Interviewer: The target is a reverse transcriptase zinc-binding domain-containing protein from Haplochromini, possibly just one domain: MAKYRLMADYLCWKCKIEAGTFLHCFWECSLIAPFWKKVVTLLKGWSGLEVPLTPELCLLGDRSHIPRIHNNIFTVVMVGLVTASRIILRHWKTTVHPELKDWIRAMYILILIQV

The starting design is a 79-residue minibinder: EIEVFGLKFSKEELEELIEVFKMPLKMIENLMKKIRENPGLDEEDKKQKLEMLEIMRNFAEKTLKTLIEKKEEEEEEEQ

Backbone model:
């Protein structure tokens, strides 16, 4: 009983293999990293902008190297990145990991509400 | 596994993505119609809103077309 609970308290809620640090749970986890890769890949293909697959951009919002040549397109990219973070947070401390379909659904709803 | 956009998807994942893009496209078309017909918006407001919707529609349509084409190619190869 106590042994099992102590192991779960230290481990990532999703992979159950690595320590559940913030950087692991938000970025490095084998169940999270593929989600970020898919999100960034789609945003790059849609926008034509350089959208690096880095924690500085995706987690911290360091957008200094992304050109703002196309204001509406730049906005879509930024909303897409924020939406991905929100989905990961929605499932924080759960075994549920983010899926691309949830990101697409949430991203479009968020933009369409603001229109 | 099916490769699209340099990413690998199962057939099930591909089908789910195809379905996910259909609803936003319907919502966008309905919203564009409402904006064009809204007498409470001046022409600059309509232009700004429609430009954003056109971008989102184009992203979804391009993606959906590619996903459907890859799904159909895989089904033909299995025959």
């Amino acid at each position: 009983m106590a042994k099992y609970r102590l192991m779960a308290d230290y481990l990532c809620w999703k992979c159950k293999i690595e320590a559940g640090t913030f950087l692991h749970c938000f970025w490095e986890c084998s169940l999270i990293a593929p989600f970020w890769k898919k999100v960034v890949t789609l945003l790059k293909g849609w926008s034509g902008l350089e959208v690096p697959l880095t924690p500085e951009l995706c987690l911290l919002g360091d957008r200094s190297h992304i050109p703002r040549i196309h204001n509406n397109i730049f906005t879509v990219v930024m909303v897409g990145l924020v939406t991905a973070s929100r989905i990961i947070l929605r499932h924080w401390k759960t075994t549920v990991h983010p899926e691309l379909k949830d990101w697409i659904r949430a991203m479009y709803i968020l933009i369409l509400i603001q229109v | 596994e099916i490769e699209v956009f340099g990413l690998k998807f199962s057939k099930e994942e591909l089908e789910e993505l195809i379905e996910v893009f259909k609803m936003p496209l319907k919502m966008i078309e309905n919203l564009m119609k409402k904006i064009r017909e809204n007498p409470g918006l001046d022409e600059e407001d309509k232009k700004q809103k429609l430009e954003m919707l056109e971008i989102m529609r184009n992203f979804a349509e391009k993606t959906l077309k590619t996903l459907i084409e890859k799904k159909e190619e895989e089904e033909e190869e299995e025959q």

How does it sit?

Designer: Its two helices lie across target W46, V76, I104, Y108, L112 and V115, while a strand meets target K38 and T41. All structures and binding changes here are computed predictions, not measurements. Each step is compared with the parent sequence, the best design so far.

Interviewer: Binder K49, in helix 2, touches target V115 and hydrogen-bonds to its backbone. Does K49P improve or worsen binding?

Designer: It is predicted to worsen it greatly. Proline hardly reaches V115 and cannot donate that hydrogen bond. It probably disturbs the helix too.

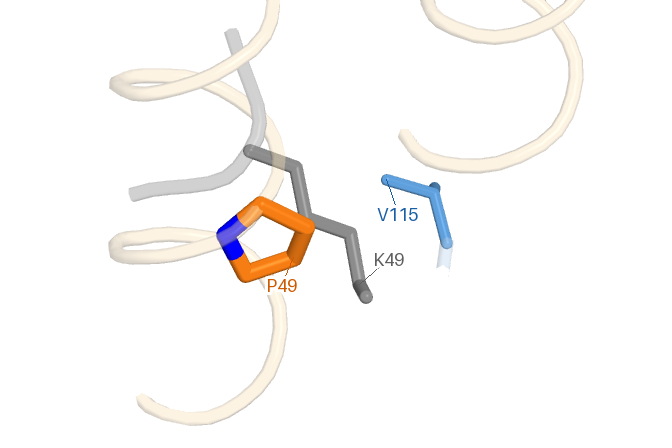
K49P beside target V115, with the old side chain gray, the new one orange and target residues blue. Dashes in these pictures mark polar contacts in a single prediction; the text counts only contacts that most of the models share.

Interviewer: Binder F21 rests on target W46 and I104, and binder A60 on target Y108. Would F21M/A60L hurt?

Designer: Yes, it's predicted to hurt badly. M21 keeps only I104, and L60 has no lasting target contact. Losing the ring or crowding a small site could each be responsible.

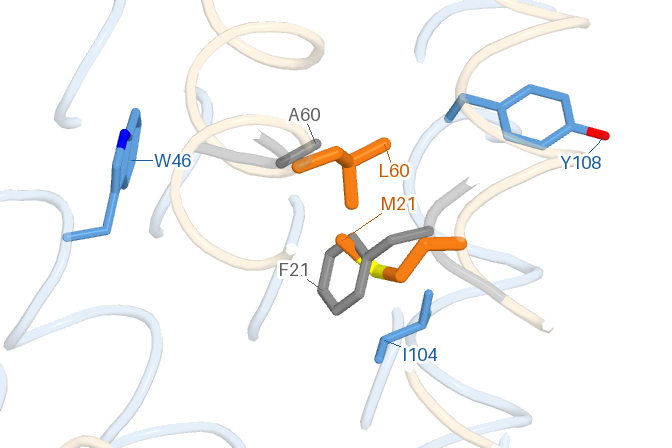
F21M/A60L with target W46, I104 and Y108.

Interviewer: Binder loop residue F5 touches target L42, and M27 in helix 1 touches target L112. Does F5Y/M27K reduce the hold?

Designer: Yes, the modelled hold drops sharply. Y5 adds target G45, but K27 leaves L112. A charge may suit that nonpolar patch poorly, though neither replacement is isolated.

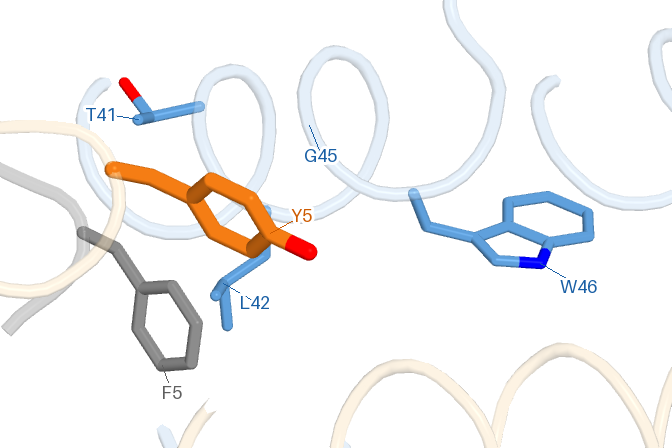
F5Y with target L42 and G45.

Interviewer: In helix 2, binder L53 meets target V115, and binder F59 meets target W46 and V76. Should L53Y/F59Y bind worse than the parent sequence?

Designer: Yes, far worse in the prediction. The binder cannot be placed reliably, so contacts offer no explanation. Burying either hydroxyl might be costly.

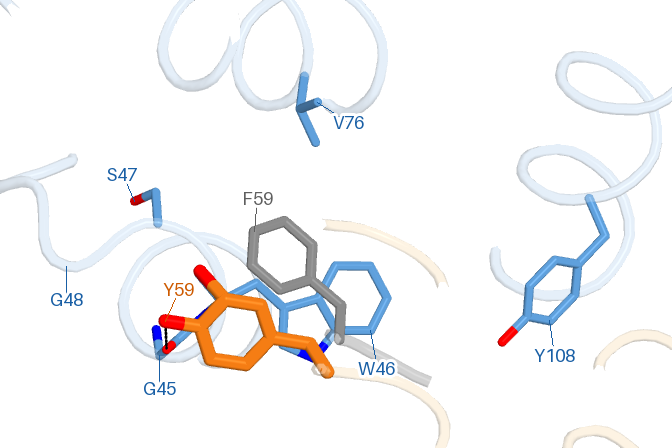
F59Y with target W46, V76 and Y108.

Interviewer: Binder M56 lies against target V76, Y108 and I111, and binder F5 against target L42. Does F5L/M56L favour or disfavour binding?

Designer: It favours predicted binding, and both replacements enter the parent sequence. L56 keeps those partners and adds target L112, while L5 only grazes target T41 and L42. Leucine may fit the nonpolar patch better than flexible methionine, but the credit cannot be divided.

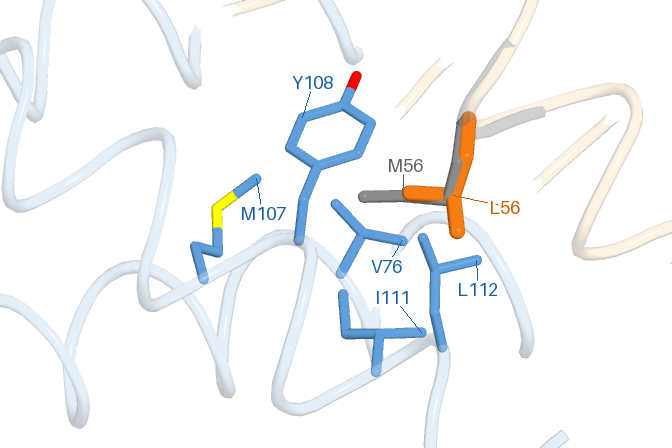
M56L with target V76, Y108, I111 and L112.

Interviewer: Binder P24, in helix 1, touches target Y108. Is P24Q worth synthesizing for tighter binding?

Designer: Likely yes: predicted binding improves, so it joins the parent sequence. Q24 still meets Y108, and binder L31 and M52 gain contact with target V115. Removing proline may let the helix settle better.

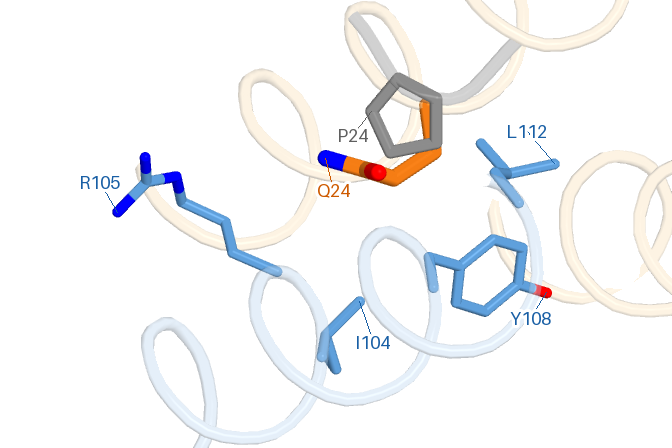
P24Q with target I104, R105, Y108 and L112.

Interviewer: Binder L56 and F59 together cover target W46, V76, Y108, I111 and L112. Is L56V/F59N better or worse?

Designer: Much worse, as computed, with no dependable arrangement of the complex. Shortening both side chains and making one polar probably strips away hydrophobic packing.

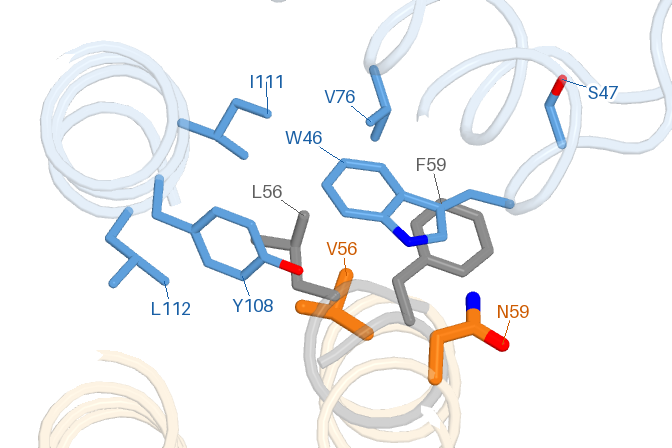
L56V/F59N laid onto the parent's pose, with target W46, V76 and Y108.

Interviewer: Binder I28 touches target Y108 and L112, and binder A60 touches Y108. Would I28V/A60G hurt?

Designer: No real effect is predicted, and the parent sequence stays. V28 loses L112, while the G60 backbone hydrogen-bonds to Y108. Small losses and gains may cancel.

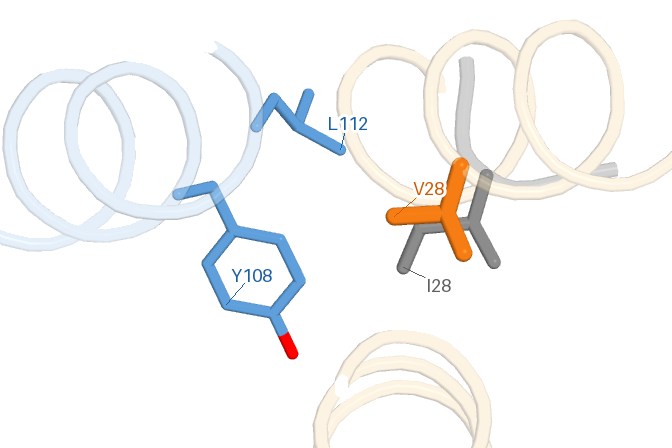
I28V with target Y108 and L112.

Interviewer: Binder V20, in helix 1, sits among target K101, I104 and R105. Does V20L loosen the hold?

Designer: Yes, the predicted hold is far weaker. L20 keeps the same neighbours, but target K38 loses its contact with binder F9 and its salt bridge with binder E13. The extra bulk may shift the binder.

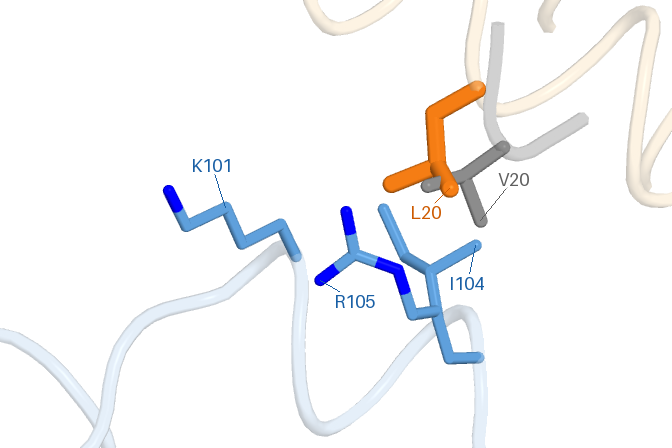
V20L with target K101, I104 and R105.

Interviewer: Binder strand residue L7 lies on target K38 and T41, while binder E51 brushes target N72. Should L7K/E51L bind worse?

Designer: Yes, it is expected to bind far worse, and its placement is uncertain. Lysine near target K37 and K38 could be repelled, though E51L may contribute.

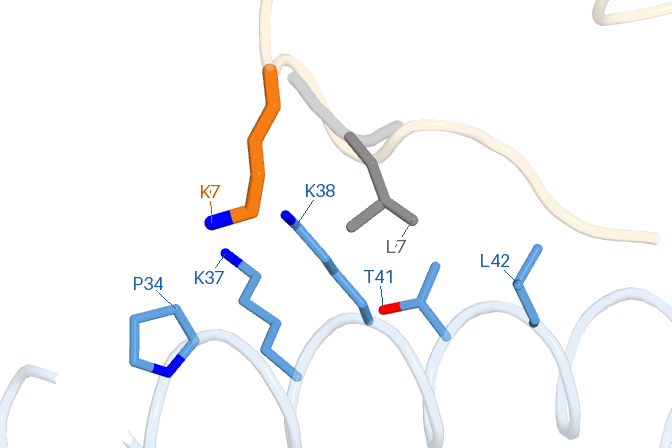
L7K laid onto the parent's pose, with target K37, K38 and T41.

Interviewer: Binder K8 skims target K38, and binder I28 meets target Y108 and L112. Comment on whether K8L/I28L favours binding.

Designer: It strongly disfavours modelled binding. L8 lies on target K37, K38 and T41, binder L7 loses the latter two, and L28 loses L112. The strand may be reseating, but either replacement could matter.

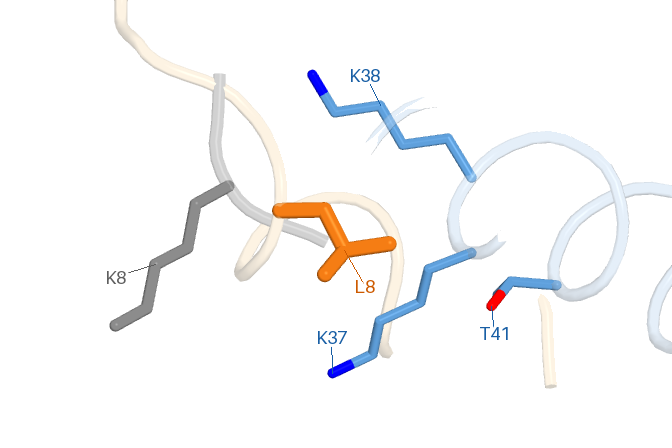
K8L with target K37, K38 and T41.

Interviewer: Binder L5 grazes target T41 and L42, and binder E13 pairs with target K38. Is L5A/E13G worth making?

Designer: No, predicted binding is much weaker. A5 remains marginal, and G13 loses the salt bridge. Glycine may also loosen helix 1, though its share is unknown.

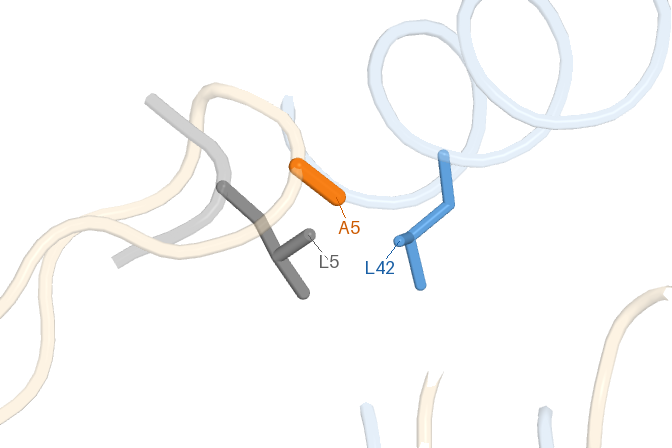
L5A with target L42.

Interviewer: Binder L53 touches target V115. Does L53I improve or worsen binding?

Designer: Neither; the prediction looks neutral, so L53 stays. I53 adds target L112, while binder L31 loses V115, perhaps an even trade.

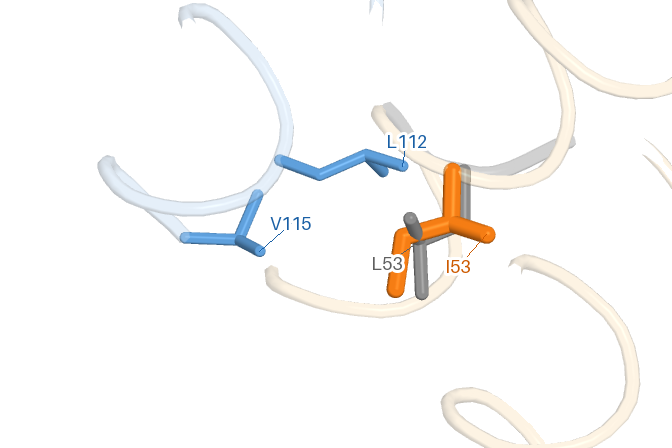
L53I with target L112 and V115.

Interviewer: Binder I35, in helix 1, scarcely reaches target V115, and binder L56 meets target V76, Y108, I111 and L112. Would I35M/L56M hurt?

Designer: Yes, it's predicted to hurt. M35 only brushes L112. M56 trades L112 for target M107 and loses its backbone hydrogen bond to Y108. That fits a preference for leucine at 56 without proving it.

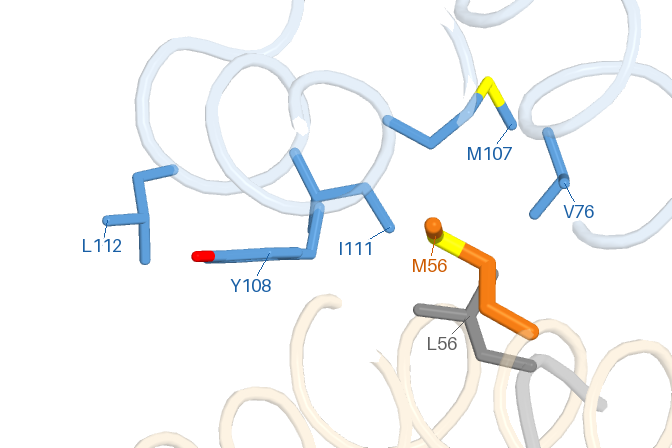
L56M with target V76, M107, Y108, I111 and L112.

Interviewer: Binder F59 rests on target W46 and V76. Does F59K reduce the hold?

Designer: Yes, the computed hold falls steeply, and no trustworthy placement emerges. This lone replacement suggests that the patch needs a nonpolar partner and tolerates charge poorly.

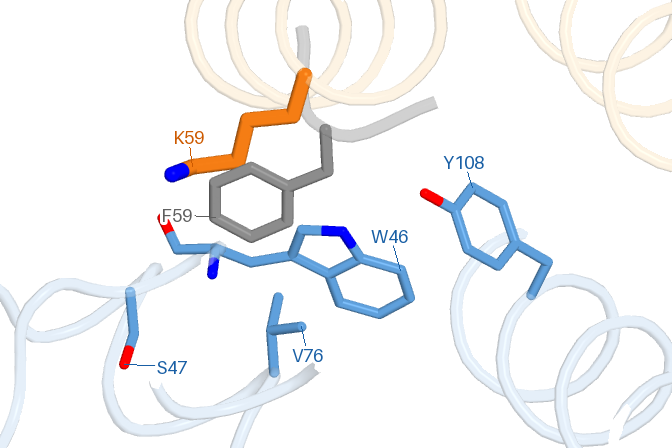
F59K laid onto the parent's pose, with target W46, V76 and Y108.

Interviewer: Binder L7 contacts target K38 and T41. Should L7Y bind worse than the parent sequence?

Designer: Yes, far worse by prediction. Y7 hydrogen-bonds to target T41 and the backbone of K37 and K38, but binder F9 loses target K38 and L100, and binder E13 loses its salt bridge. The larger ring probably displaces its neighbours, outweighing the new bonds.

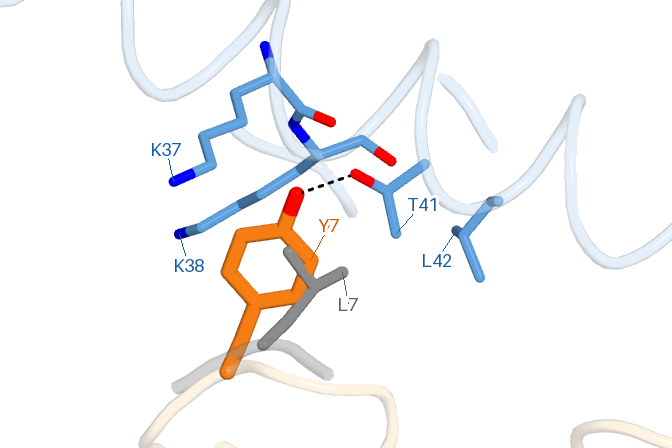
L7Y with target K37, K38, T41 and L42.

Interviewer: Which design comes out best?

Designer: F5L/P24Q/M56L, with a confidently modelled interface and far better predicted binding than the start: EIEVLGLKFSKEELEELIEVFKMQLKMIENLMKKIRENPGLDEEDKKQKLEMLEILRNFAEKTLKTLIEKKEEEEEEEQ

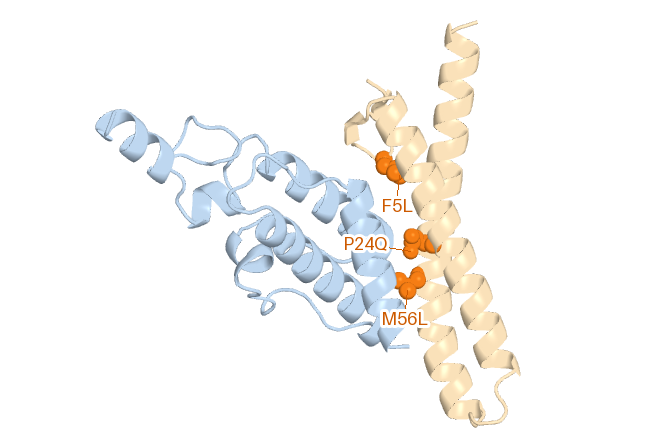
The final complex, target pale blue and binder pale orange, with side chains that differ from the start as orange spheres.

Interviewer: What does this target want from a binder?

Designer: The predictions favour a closely fitted hydrophobic face on intact helices. Binder F21 and F59 cover target W46, and leucine at binder 56 spans target V76, Y108, I111 and L112. Nonpolar binder residues 27, 28 and 53 cover target L112 and V115, and glutamine is preferred to proline at binder 24. Around target K38, the favoured arrangement keeps binder L7, F9 and the E13 salt bridge.

They argue against proline at binder 49, added polarity at 59, and extra bulk at 7 or 20. Lysine at 7 or 27 and leucine at 60 are also suspect, though seen only in paired replacements. A new contact seems to help little when it costs established ones.